The target was segregation and condensation protein B from Halobacteroidaceae.

Target sequence: MNKQEAKAAVEALLFMATDSLAVKDIKEVTNLTTTEVNQILTQLKEDYQAVDKGIKLVQVNQGFQFQTKSEYRSFIKAMHKPKEDNTLSQAALETLAIIAYKQPATRSEVEEIRGVNVEKALKTIQKRGLVEEKGRKDAIGRPIIYGTTDLFLEYMGLSSLDELPPPQEFNEVDDSEIEEELDNEPDA

Starting minibinder sequence: SEEKLEEIRKAYRKAFKKAKKEFKKENGEDDDYDDEYDEDVEFTEEEAPILLQFFLKEFLAEFKALQ

Folding the sequences together gives this model.
């Protein structure tokens, strides 16, 4: 497979993928080397930066995917307006943001922060693929733990969760850490 | 910790209000009279990530102020 054919094949794979594609996935289908795949991805990313391209190639945390450029969102909105409900309510956005910072989080933990029931909002953002079940907490009822997905990173235009504030800023302070601070003050 | 939760709730609501205000500013609409919280207001696929980015930025600022 020559260089032009390889680039076209990778482009076609990225076009047909419903989720981001990792380099390893592309390698397995194309039999290209890691170096060849990375070179092709770099070239595709540069090609799609041209002003006459309506889509861009972005790197999500674990792979690559095509997205529409933001300047054409109004055209995309107009096309989809009568066919599907791609809206998110304010409740869904608030719930999503809380999970992004508190993950791994249960429904109950999110509800405590929001102060209201989140069942509908959580169902919506799960259905949209923005959050997913990560397991179950060892607590009464063994509640489901939620966290964000790679699609959430794409939705935000982020490369990784590290571009958000650390999620543990919502966590309770460990008493042992407090004791270390107190040990710096002599007891009278 | 319940006092901390109330501060967090106030912070995220303030952050979202700021984000909506920035969005309305781009539309040139001056609608200060409608400050009522309405969780059923829907945002399009174009609007939602913009509002979410502003919200996360403002919420982080408020959350760090609580630390």
């Amino acid at each position: 497979m020559n260089k032009q054919e390889a680039k076209a094949a990778v482009e076609a794979l990225l076009f047909m993928a419903t989720d981001s594609l990792a380099v390893k996935d592309i390698k397995e289908v194309t039999n290209l080397t890691t170096t060849e795949v990375n070179q092709i991805l770099t070239q595709l990313k540069e090609d799609y930066q041209a002003v006459d391209k309506g889509i861009k190639l972005v790197q999500v945390n674990q792979g690559f995917q095509f997205q529409t450029k933001s300047e054409y969102r109004s055209f995309i909105k107009a096309m989809h307006k009568p066919k599907e409900d791609n809206t998110l309510s304010q409740a869904a956005l608030e719930t999503l943001a809380i999970i992004a910072y508190k993950q791994p989080a249960t429904r109950s933990e999110v509800e405590e922060i929001r102060g209201v029931n989140v069942e509908k909002a959580l169902k919506t953002i799960q259905k949209r693929g923005l959050v997913e079940e990560k397991g179950r907490k060892d607590a009464i009822g063994r509640p489901i733990i939620y966290g964000t997905t790679d699609l959430f990173l794409e939705y935000m235009g982020l490369s990784s969760l590290d571009e958000l504030p650390p999620p543990q800023e919502f966590n309770e302070v460990d008493d042992s850490e407090i004791e270390e601070e107190l040990d710096n003050e002599p007891d009278a | 910790s319940e006092e901390k939760l109330e501060e967090i709730r106030k912070a995220y609501r303030k952050a979202f209000k700021k984000a909506k205000k920035e969005f309305k500013k781009e539309n040139g609409e001056d609608d200060d009279y409608d400050d009522e919280y309405d969780e059923d207001v829907e945002f399009t696929e174009e609007e939602a990530p913009i509002l979410l980015q502003f919200f996360l930025k403002e919420f982080l600022a408020e959350f760090k102020a609580l630390q």

All structures and binding changes were predicted computationally, and none was confirmed by measurement.

The first design changed the binder's F to Y at position 43, in the loop, and L to F at position 56, in helix 2. The starting binder could not be placed reliably, so its contacts were unknown. Predicted binding improved, and this design became the template for further edits. Y43 formed a backbone hydrogen bond with target L88 and lay against Q90 and L93, while F56 met target A97, Y101, M156 and L164. The larger ring may have filled that hydrophobic patch better, though either edit could have been responsible.

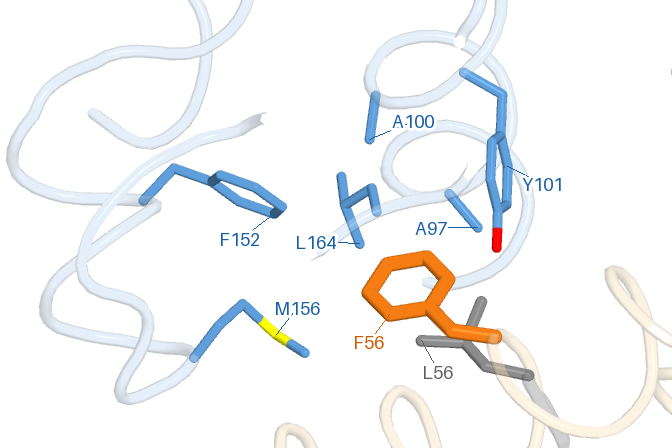
L to F at position 56, with the old side chain gray, the new one orange, and target residues including A97, Y101 and M156 blue. These views use one predicted model apiece and draw its polar contacts as dashes; the text counts only contacts that most of the models share.

Next came R to S at position 9 and Y to T at position 43. R9, in helix 1, had touched target E112 and I113, and Y43 target L88, Q90 and L93. Compared with the template, the pair produced much looser predicted binding. No dependable pose emerged, perhaps because shorter side chains weakened separate anchors at once.

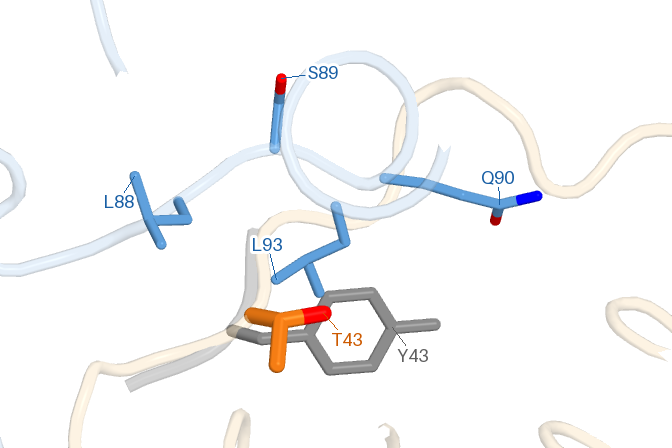
Y to T at position 43, beside target L88, Q90 and L93.

One design combined D to L at position 38, E to L at 45, A to N at 48 and F to M at 59. On the target, D38 had grazed Q90, E45 had touched N86, A48 had met L93 and Y155, and F59 had met Y101 and F170. Modelled engagement faded, and the template stayed. The binder's placement became uncertain; polar asparagine may have suited alanine's nonpolar niche poorly.

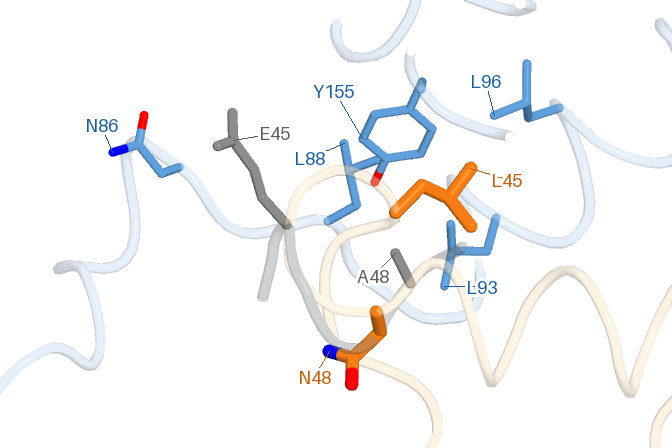
E to L at position 45 and A to N at 48, near target N86, L93 and Y155.

L to E at position 52 was paired with L to R at position 60. L52 had rested on target L93 and M156, and L60 on target P165. The edits greatly weakened predicted affinity and were dropped. The complex was unresolved, plausibly because charges are costly to bury against hydrophobic residues.

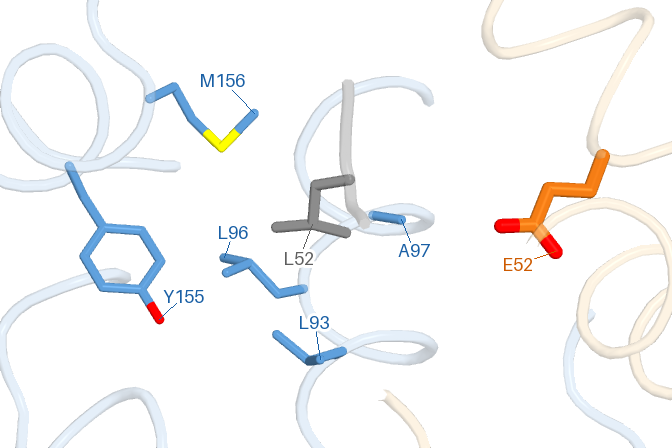
L to E at position 52, among target L93, Y155 and M156.

Another design made E to P at position 42 and L to I at position 52. E42 had hydrogen-bonded to target T87 and touched S89, while L52 had met target L93 and M156. Introducing both gave a decline in predicted binding. No clear pose remained. Proline may have cost the hydrogen bond, or isoleucine's different branching may have fitted poorly.

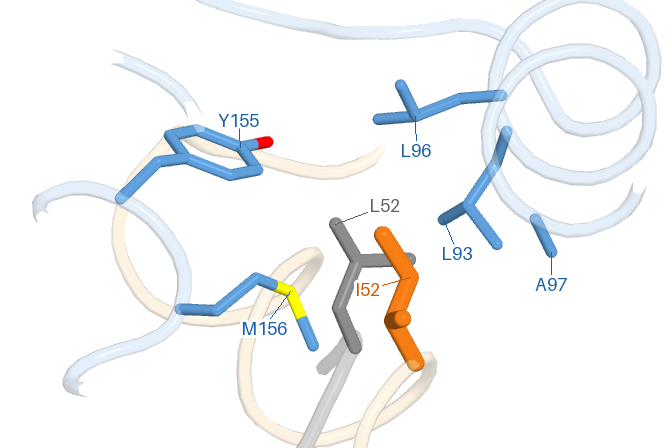
L to I at position 52, facing target L93, L96 and M156.

K to W at position 20 came with K to L at position 57. K20 had hydrogen-bonded to target Q90, whereas K57 had no lasting contact. This variant was predicted to engage the target more strongly than the template did, and replaced it. W20 only brushed target Q90 and L57 found no steady partner, so their contacts did not explain the gain. The binder shifted, gaining contacts with target I98, G115 and N171, while its Y12 lost target E94 and its R13 lost a bond to target R114.

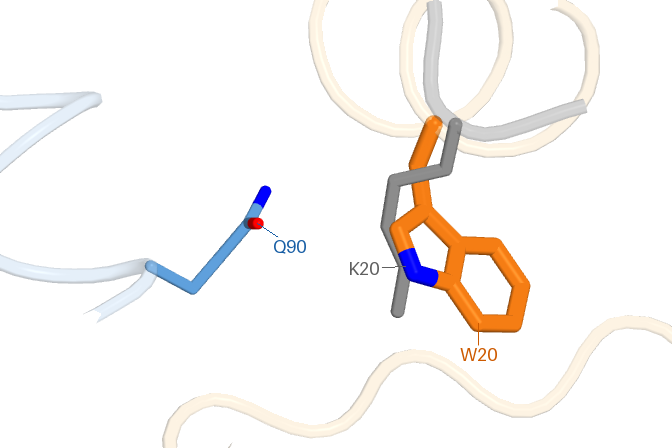
K to W at position 20, beside target Q90.

Then came F to L at position 16 and E to P at position 39. F16 had touched target E94 and I98, and E39 had formed a salt bridge with target R114. Predicted binding improved greatly, making this the template. L16 kept target E94, and P39 made backbone hydrogen bonds with target Q90 and A91. Proline restricts the backbone and may have preorganized the loop, although its effect was not isolated. The pose also moved, bringing binder Y12 against target Y101 and giving up target G115 and N171.

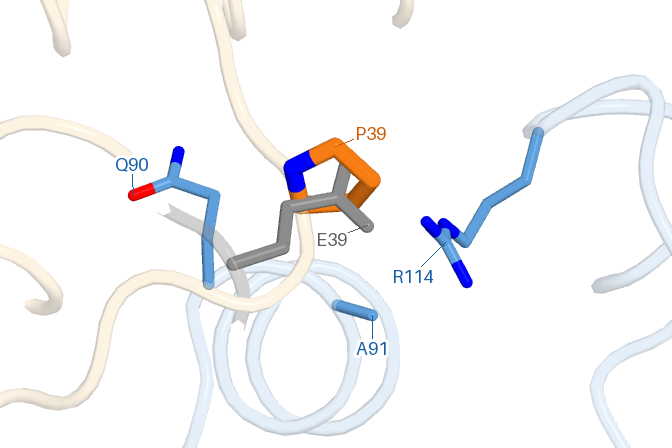
E to P at position 39, with target Q90, A91 and R114.

R to F at position 13 accompanied L to V at position 57. R13 had hydrogen-bonded to the backbone of target E112 and I113, and L57 by now touched target P165. The edits produced much looser modelled binding than the template's. V57 met target P165 and F170, but F13 had no steady partner, and binder Y12 slipped off target Y101. Losing arginine's hydrogen bonds, which phenylalanine cannot supply, was a likely cause.

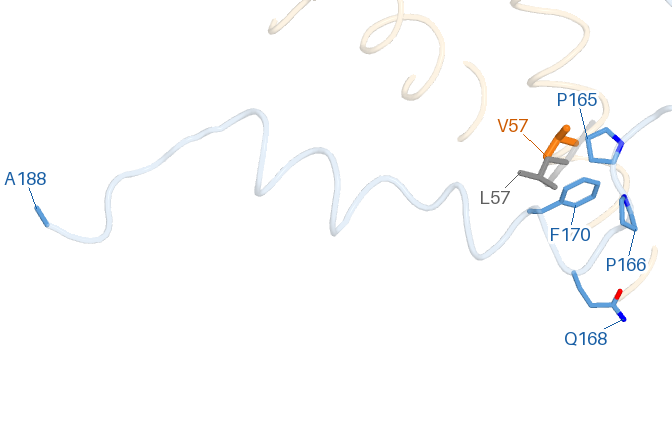
L to V at position 57, near target P165 and F170.

The next edits were R to K at position 9 and Y to D at position 43. R9 had formed a salt bridge with target E112, while Y43 had bonded to target L88 and Q90 and covered L93. Predicted engagement faded sharply, and the binder found no settled position. Lysine kept the positive charge, so the missing ring seemed the likelier cause, though arginine's shape might also have mattered.

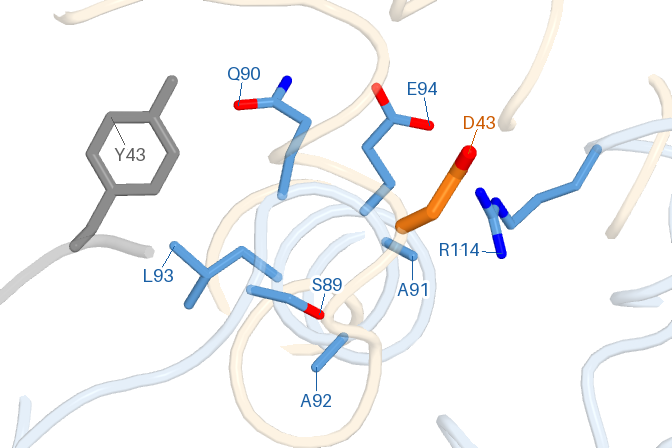
Y to D at position 43, near target Q90 and L93.

R to W at position 9 was tried with P to Q at position 39. R9 had lain against target E112 and I113, and P39 had bonded to target Q90 and A91. These edits greatly weakened predicted affinity. No reliable contacts could be read, but tryptophan cannot form a salt bridge, and glutamine may have loosened the loop.

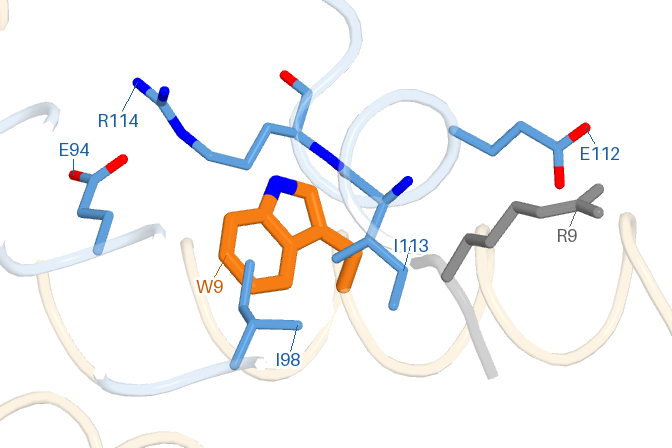
R to W at position 9, near target E112, I113 and R114.

Another pair was F to Y at position 59 and K to R at position 64. F59 had sat against target A97, I98 and Y101, while K64 had skimmed target Q168. Introducing them brought a steep decline in predicted binding. The pose was undefined, possibly because tyrosine's hydroxyl found neither room nor a partner.

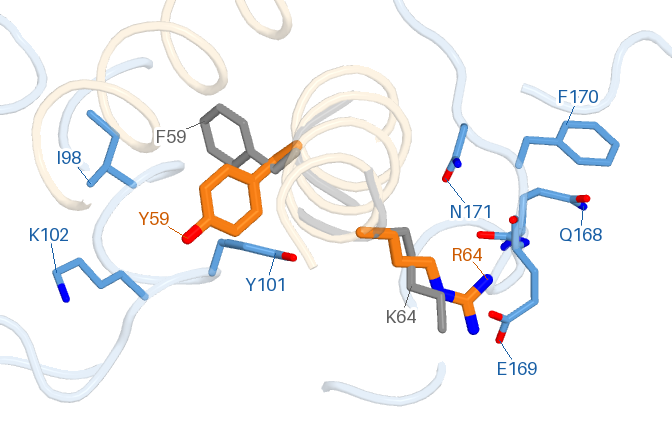
F to Y at position 59 and K to R at 64, with target I98, Y101 and Q168.

One design joined R to Q at position 9, Y to E at 12, L to I at 16 and L to K at 52. The helix 1 residues had touched target E94, Y101, E112 and I113, and L52 had nestled among target L93, L96, A97, Y155 and M156. The variant was predicted to engage far less strongly than the template. It could not be placed with confidence. Burying lysine was a plausible cause, alongside disruption of helix 1's contacts.

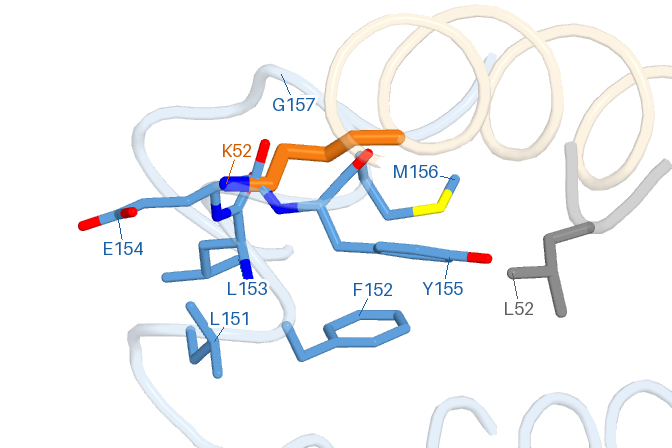
L to K at position 52, near target F152, Y155 and M156.

F to G at position 55 came with L to M at position 57. F55 had covered target L93, E94 and A97, and L57 had touched target P165. Predicted binding deteriorated greatly, with no trustworthy pose. Glycine removes the side chain and tends to destabilize helices, and either effect could have contributed.

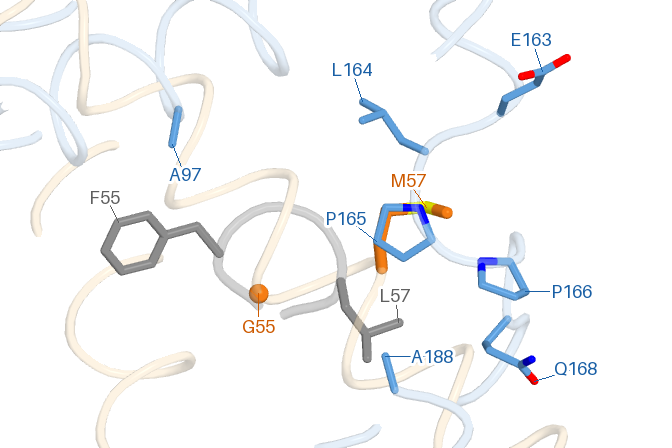
F to G at position 55 and L to M at 57, with target A97 and P165.

Next were K to R at position 18 and D to L at position 38. K18 had lacked a steady target contact, and D38 had only grazed target Q90. Against the template, they produced much looser predicted binding. The pose became uncertain, which such sparse contacts did not explain.

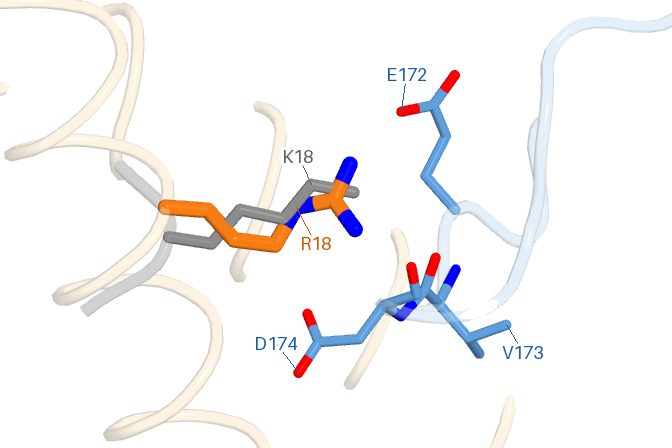
K to R at position 18, near target E172, V173 and D174.

D to R at position 40 was combined with F to Y at position 56. D40 had brushed target S89, and F56 had pressed against target A100, Y101, L164 and P165. Modelled engagement faded sharply, leaving no clear arrangement. A hydroxyl in the hydrophobic patch or the reversed loop charge might have been responsible.

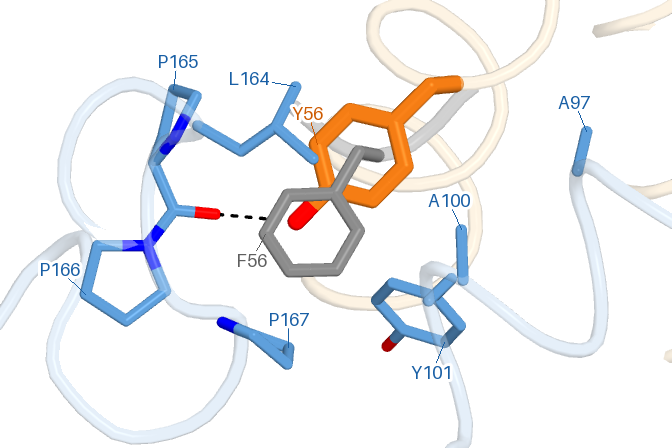
F to Y at position 56, among target A100, Y101 and L164.

D to S at position 40 was then paired with F to R at position 59. D40 had lightly touched target S89, and F59 had covered target A97, I98 and Y101. The pair greatly weakened predicted affinity, and the template again stayed. The contacts were unresolved; like tyrosine, arginine may have been too polar for position 59.

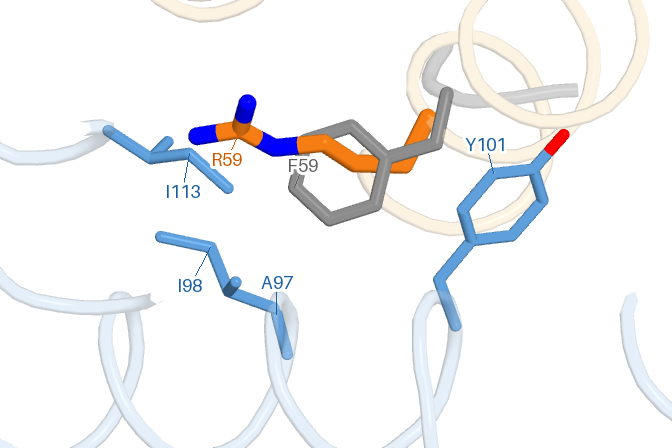
F to R at position 59, facing target A97, I98 and Y101.

Another design made V to E at position 41, L to A at 60, A to I at 61 and K to A at 64. V41 had bonded to the backbone of target Q90, L60 had touched target Y101, A61 had no steady partner, and K64 had skimmed target Q168. The variant was predicted to engage more strongly than the template, and succeeded it. E41 kept the backbone bond, A60 grazed target Y101 and P166, and I61 and A64 made no lasting contact. The pose shifted, parting binder P49 from target M156. These contacts offered no clear reason for the gain.

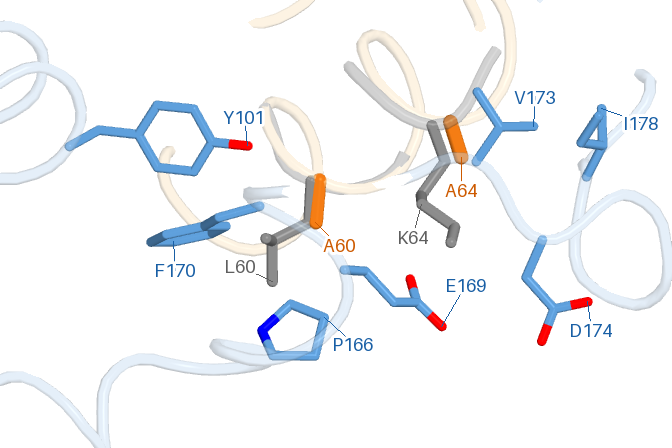
L to A at position 60 and K to A at 64, with target Y101 and P166.

F to I at position 55 was tried with E to F at position 58. F55 had lain on target L93, E94 and A97, while E58 had no steady contact. Predicted binding deteriorated greatly. I55 kept target L93 and E94 but lost A97, and F58 found no partner. As the binder moved, its R9 traded the salt bridge with target E112 for bonds to the target backbone. Isoleucine may have been too small to replace the ring.

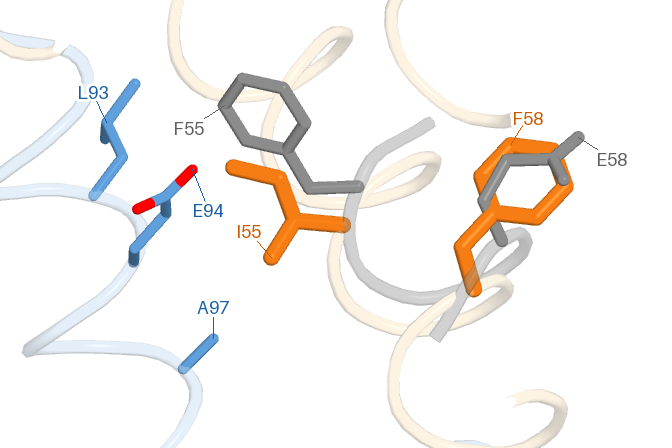
F to I at position 55 and E to F at 58, with target L93, E94 and A97.

The best design overall carried forward L16, W20, P39, E41, Y43, F56, L57, A60, I61 and A64, and was predicted to bind far better than the start.

Final sequence: SEEKLEEIRKAYRKALKKAWKEFKKENGEDDDYDDEYDPDEEYTEEEAPILLQFFFLEFAIEFAALQ

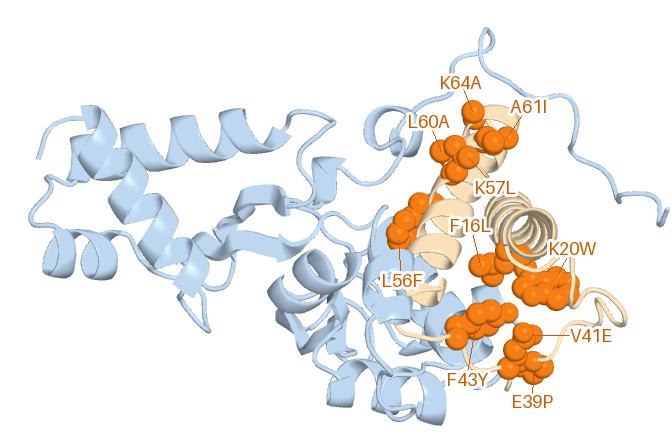
The whole final complex, with the target pale blue, the binder pale orange and side chains that differ from the start as orange spheres.

The predictions favored a nonpolar face on binder helix 2, with small A48, leucine at 52 and phenylalanines at 55, 56 and 59, covering the target surface around L93, A97, Y101, Y155 and M156. In the binder's loop, they favored backbone hydrogen bonds from P39, E41 and Y43 to target L88, Q90 and A91, with the tyrosine ring over target L93. On helix 1, they favored arginines at 9 and 13 facing target E112 and I113, and aromatic Y12 against target Y101.

They disfavored designs that replaced those arginines, put charge or different branching at 52, removed the rings at 43 or 55, added polarity at 48, 56 or 59, or replaced the loop aspartates at 38 and 40. Because every design combined edits, each preference at a single position remained an inference.